User: This site on ferrous iron transport protein A, from an Oscillospiraceae bacterium, mixes exposed strand backbone, acidic side chains and nonpolar patches. How can a nanobody cover the greasy parts while satisfying the polar groups beside them?

Target: MFLSELRDNQSGVISSLNFDADFARRLSDMGFCNGEKVQKTCTAAFGSPMLYSAKDSEVALRRCDASRIEVTL

Starting nanobody: QVQLVESGGGLVQAGDSLRLACAASGITFSNYVMGWFRQAPGKEREYIARIILNPANAYYADSVKGRYTISRDNAKNTAYLQMNSLKPEDTANYYCAARSLERRMARGNDFDYWGQGTQVTVSS

Model: Every effect on binding here, like every structure, comes from computation rather than experiment. Numbering is sequential along each chain, not by an antibody scheme.

Initially, the binder's CDR3 loop forms backbone hydrogen bonds with target Asp56, Glu58 and Ala60, while its CDR2 loop lies over target Gln39, Thr41 and Cys42.

User: Tell me whether the mutation M105E affects how the nanobody binds.

Model: It seems to: predicted binding weakens. Binder Met105 rests against target Phe23, Arg26, Met30 and Val59. The glutamate design has no reliable pose, but a charge probably suits this largely nonpolar patch poorly.

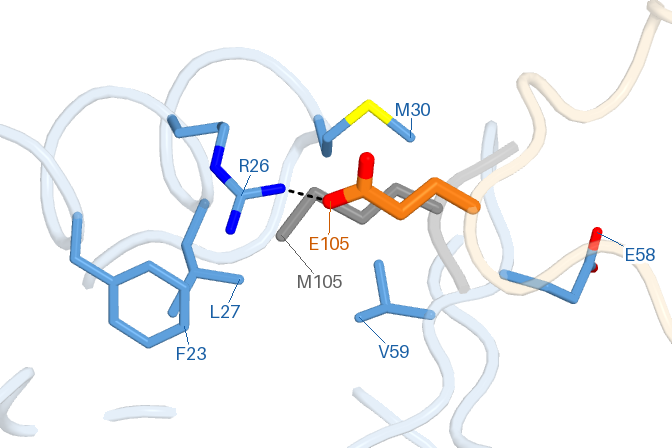
M105E, with the old side chain gray, the new one orange, and target residues including Phe23, Met30 and Val59 blue. The close-ups each come from a single predicted structure, whose polar contacts are dashed; only those that persist from model to model count as bonds in the text.

User: Characterise the effect of A106M on binding.

Model: Very unfavourable: modelled binding suffers greatly. Binder Ala106 pairs its backbone with that of target Glu58. The mutant cannot be placed with confidence, though a long side chain may crowd that pairing.

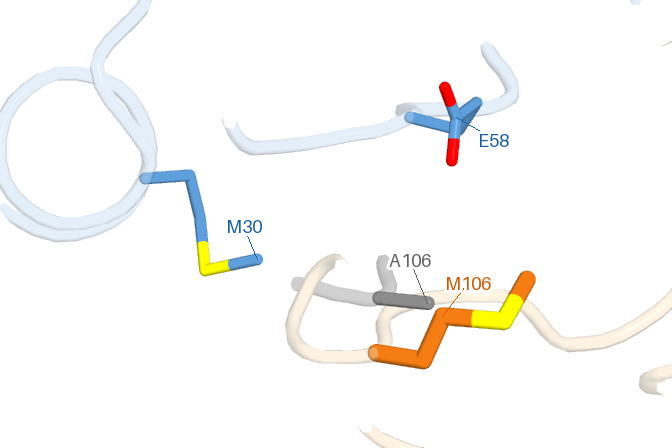
A106M laid onto the earlier pose, beside target Met30 and Glu58.

User: What does N57Y do to affinity?

Model: It lowers the predicted affinity. Binder Asn57 hydrogen-bonds to target Asn9 and Gln39 and touches Thr41. Tyrosine's placement is uncertain, and its ring may be too bulky here.

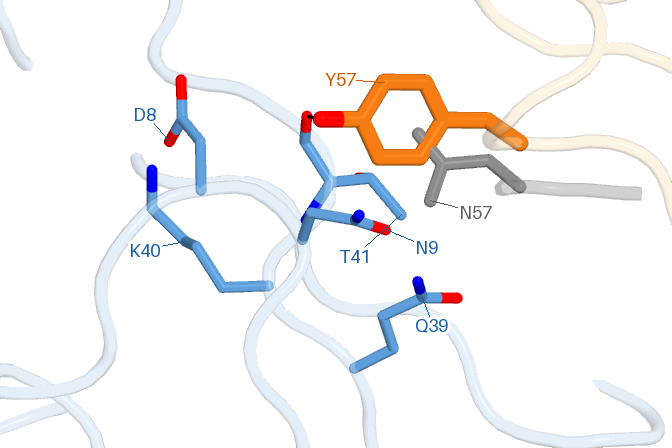
N57Y near target Asn9, Gln39 and Thr41.

User: After I52K/R103M, does the binder attach better?

Model: No, it is expected to attach far less well. Binder Ile52 lies against target Thr41 and Glu58, while binder Arg103 has no steady partner. No dependable pose emerges. Burying lysine could be costly, but neither mutation is tested alone.

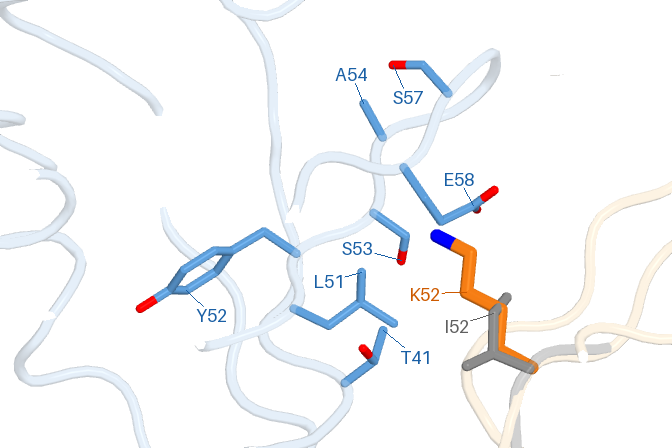
I52K overlaid on the earlier pose, with target Thr41, Leu51 and Glu58.

User: Does the M105L design bind more tightly or more loosely than the running best?

Model: More loosely, the prediction says, and its geometry is unresolved. Leucine is nonpolar like methionine, so greasiness alone seems insufficient for the patch around target Met30.

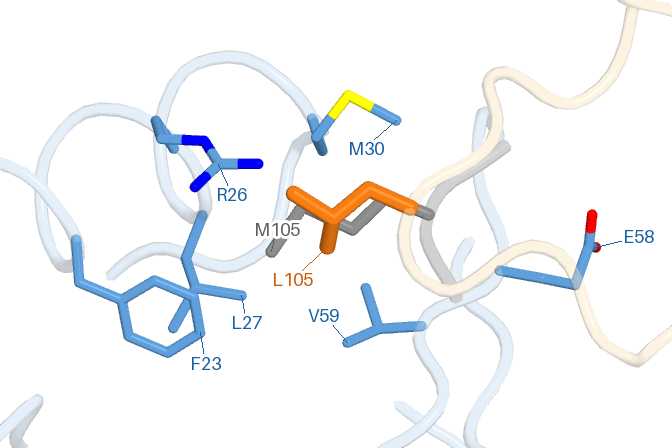
M105L among target Phe23, Arg26, Met30 and Val59.

User: Tell me whether N57S affects binding.

Model: It seems to: computed binding weakens sharply. Serine may be too small to reach target Gln39 as asparagine does, although there is no trustworthy pose to confirm that.

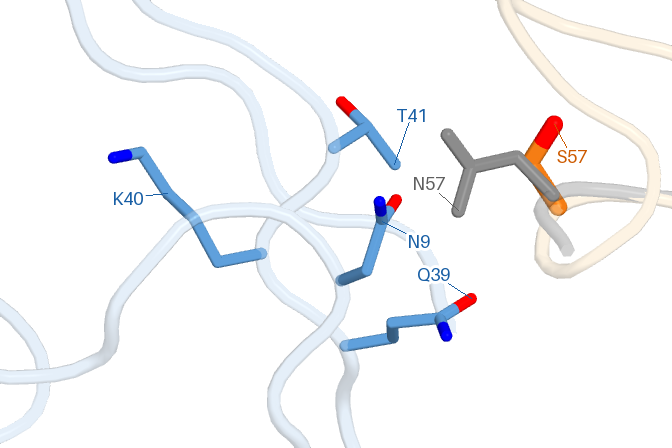
N57S laid onto the earlier pose, near target Asn9, Gln39 and Thr41.

User: Characterise the effect of N57R/A106M.

Model: Strongly unfavourable for predicted binding, with no settled pose to show whether the bonds to target Asn9, Gln39 and Glu58 survive. A106M alone already does badly, so arginine's share is unclear.

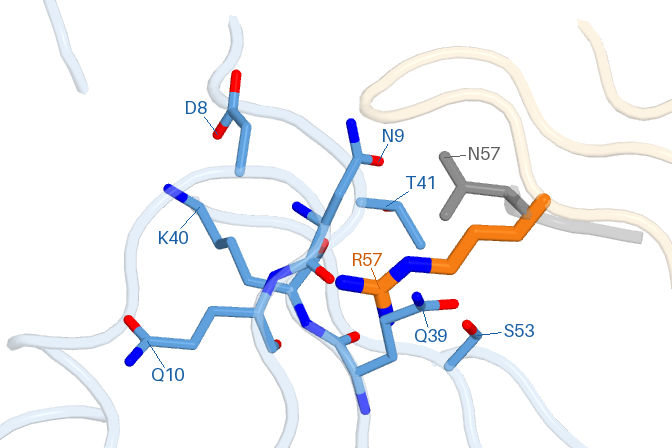
N57R overlaid on the earlier pose, beside target Asn9, Gln39 and Thr41.

User: What does A106S do to affinity?

Model: Nothing meaningful; predicted affinity holds steady. Binder Ser106 keeps the backbone hydrogen bond to target Glu58. Set against methionine, this suggests the position accepts small side chains. The mutation is not kept.

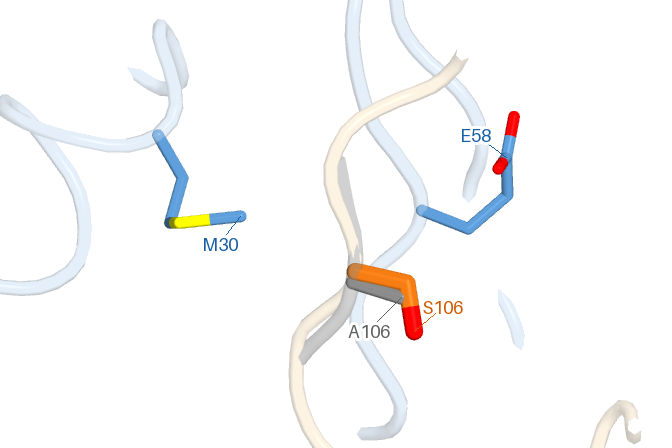
A106S beside target Met30 and Glu58.

User: Does the binder attach better after N57T?

Model: No, about as before in the model. Binder Thr57 leans on target Gln39, giving up asparagine's hydrogen bonds and its contact with target Thr41. Close fit by a similarly sized residue apparently compensates. The starting nanobody remains the running best.

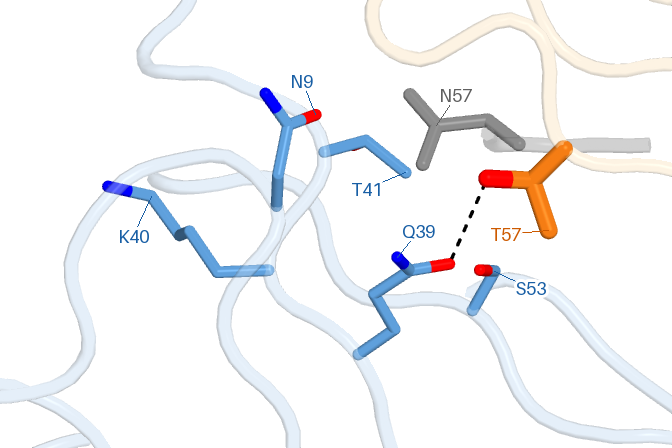
N57T near target Asn9, Gln39 and Thr41.

User: Is binding tighter or looser with L53V?

Model: Tighter, by prediction, and this becomes the running best. Binder residue 53, in CDR2, touches target Cys42 as either leucine or the shorter valine, so the contacts do not explain the gain.

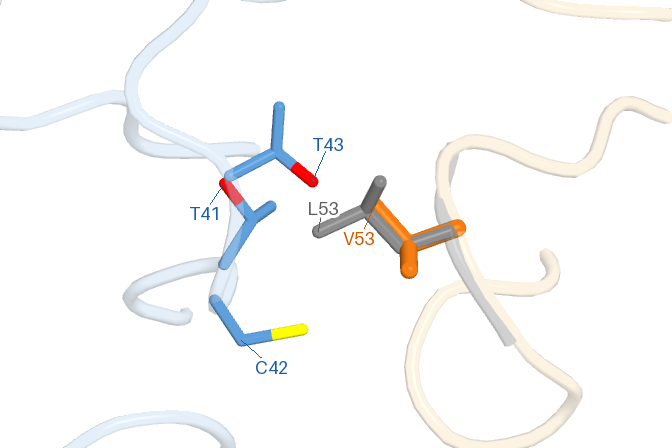
L53V beside target Thr41, Cys42 and Thr43.

User: Tell me whether adding N54S/Y59M affects binding.

Model: It seems to: modelled binding weakens greatly. Binder Asn54 only grazes target Asn9, whereas binder Tyr59 hydrogen-bonds to target Gln39 and covers Ser53, Ala54 and Lys55. Losing tyrosine is the likelier cause, but the mutations come together and the new pose is uncertain.

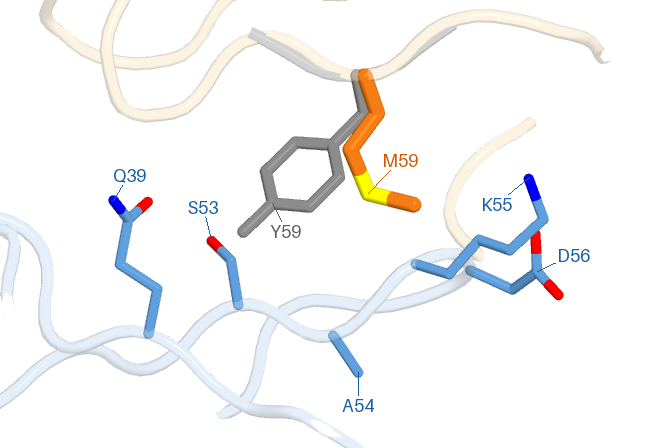
Y59M laid onto the earlier pose, with target Gln39, Ser53, Ala54 and Lys55.

User: Characterise the effect of R99Y.

Model: Very unfavourable: predicted binding drops steeply. Binder Arg99, in CDR3, forms a salt bridge with target Glu58. Tyrosine cannot be placed reliably, and the missing positive charge plausibly explains the loss.

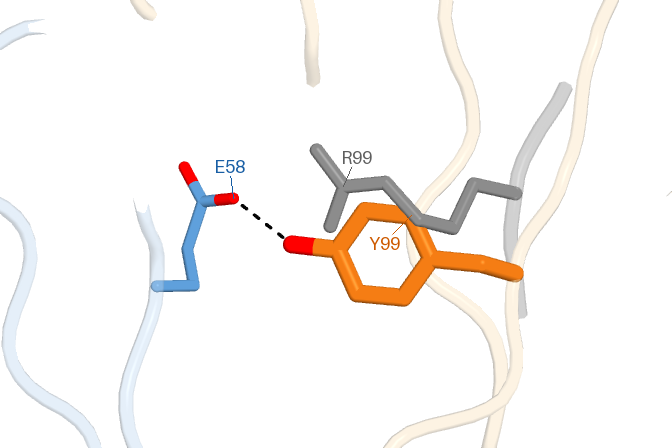
R99Y beside target Glu58.

User: What does L101W do to affinity?

Model: It raises the computed affinity. Binder Leu101, in CDR3, hardly reaches target Leu51, whereas tryptophan spreads across target Cys42, Ala44, Pro49 and Leu51. Covering this nonpolar patch seems to outweigh losing binder Ala56's backbone hydrogen bond to target Gln39 and binder Arg104's packing against target Ala60. L101W joins L53V in the running best.

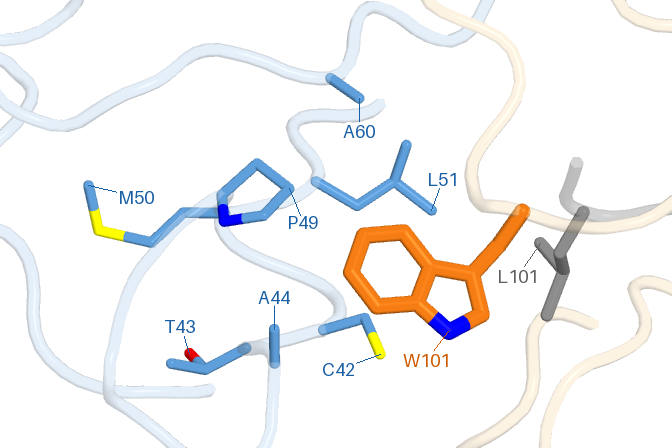
L101W with target Cys42, Ala44, Pro49 and Leu51.

User: After I52L, does the binder attach better?

Model: No, it is predicted to attach far less well, with no clear pose. Leucine has isoleucine's size but branches differently, so the fit against target Thr41 and Glu58 may depend on exact shape.

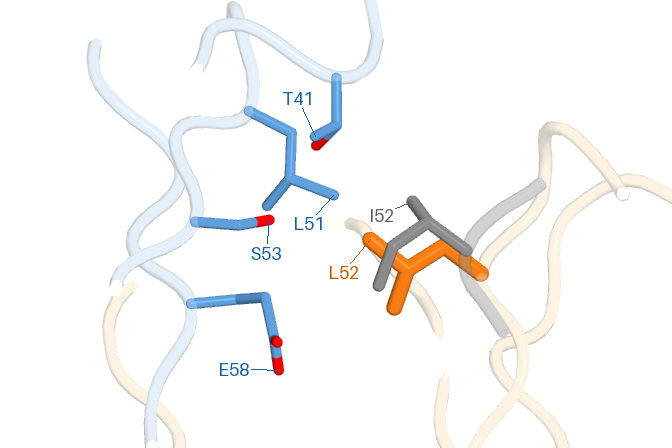
I52L among target Thr41, Leu51, Ser53 and Glu58.

User: Does the M105I design bind more tightly or more loosely than the running best?

Model: More loosely in the model. Binder Ile105 still meets target Met30 and Val59 but loses Phe23 and Arg26, and binder Asn57 loses its hydrogen bond to target Gln39. The shorter, branched side chain probably lacks reach.

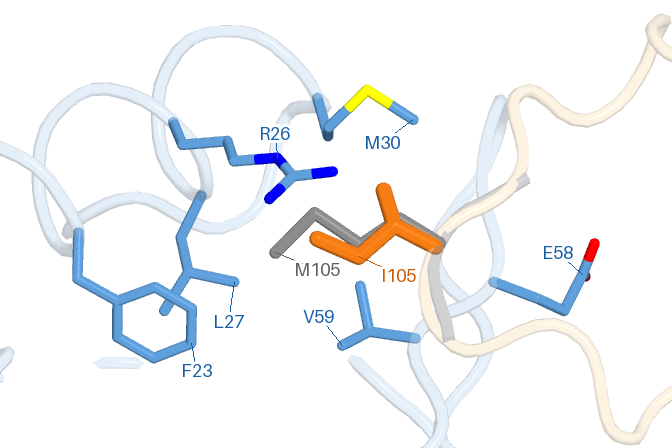
M105I near target Phe23, Arg26, Met30 and Val59.

User: Tell me whether R50K/G108T affects binding.

Model: It seems to: expected binding is much weaker. Binder Arg50 forms a salt bridge with target Glu58 and hydrogen-bonds to the backbone of Ala54 and Lys55, while binder Gly108 pairs backbones with target Asp56. Lysine may not reproduce arginine's network, but without a credible pose or separate designs, either mutation could be responsible.

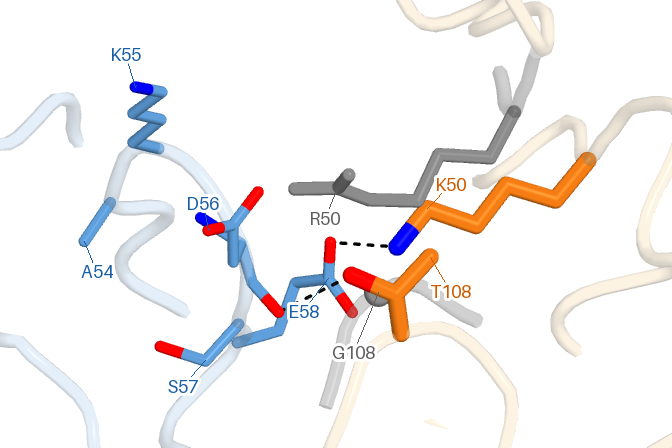
R50K/G108T with target Ala54, Lys55, Asp56 and Glu58.

User: Characterise the effect of M105F/G108R.

Model: Favourable: predicted binding improves. Binder Phe105 retains contact with target Arg26, Met30 and Val59, though not Phe23. Binder Arg108 keeps the backbone bond to target Asp56 and adds packing and a salt bridge there. Both changes look chemically suitable, but neither can be credited alone. Both enter the running best.

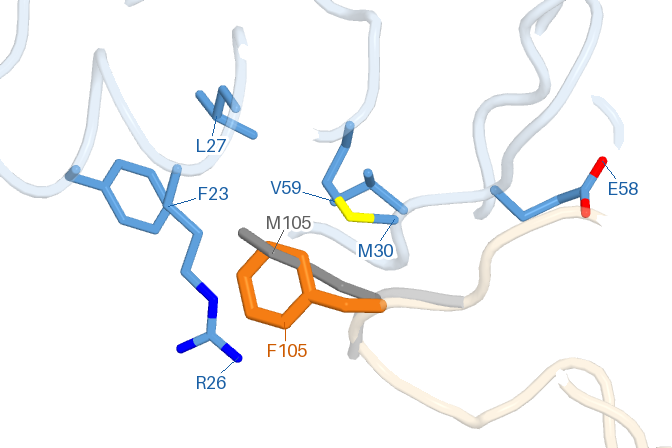
M105F among target Phe23, Arg26, Met30 and Val59.

User: What does Y59N do to affinity?

Model: It lowers the predicted affinity greatly. Binder Tyr59 hydrogen-bonds to target Gln39 and rests on Ser53, while asparagine makes no lasting contact. Binder Arg50 also loses its bonds to the backbone of target Ala54 and Lys55, although binder Ile52 gains contact with target Leu51. The ring may therefore brace its neighbours too.

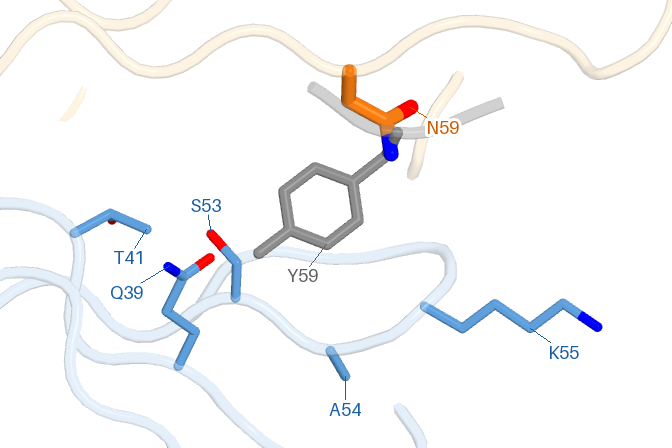
Y59N near target Gln39, Ser53, Ala54 and Lys55.

User: Which design is best overall?

Model: L53V/L101W/M105F/G108R, which is predicted to bind far better than the start. In its confidently modelled interface, binder Trp101 also reaches target Thr43, and Asp62 of the binder's framework forms a salt bridge with target Lys55.

Final nanobody: QVQLVESGGGLVQAGDSLRLACAASGITFSNYVMGWFRQAPGKEREYIARIIVNPANAYYADSVKGRYTISRDNAKNTAYLQMNSLKPEDTANYYCAARSWERRFARRNDFDYWGQGTQVTVSS

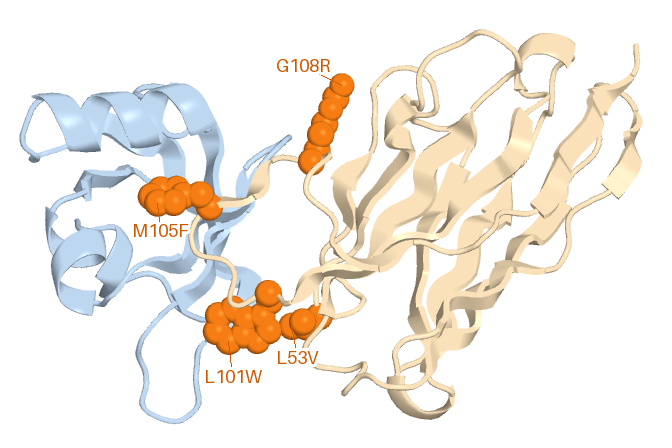
The whole final complex, with the target pale blue, the binder pale orange and the side chains that differ from the start as orange spheres.

User: What does this target want from a binder?

Model: The predictions favour a CDR3 whose backbone at 104, 106 and 108 pairs with target Ala60, Glu58 and Asp56, with small alanine or serine at 106. They favour arginines facing the acids: binder Arg50 and Arg99 at target Glu58, and binder Arg108 at target Asp56.

The nonpolar patches suit tryptophan at binder 101 and, at 105, methionine or phenylalanine, the latter seen only alongside Arg108. In CDR2, the preferred residues are Ile52, Val53, Tyr59 and a modest polar side chain at 57, either asparagine or threonine.

The predictions argue against bulk at binder 106, glutamate or branched aliphatic side chains at 105, serine or tyrosine at 57, and giving up Arg99 or Tyr59. Even a conservative mutation such as I52L can be costly.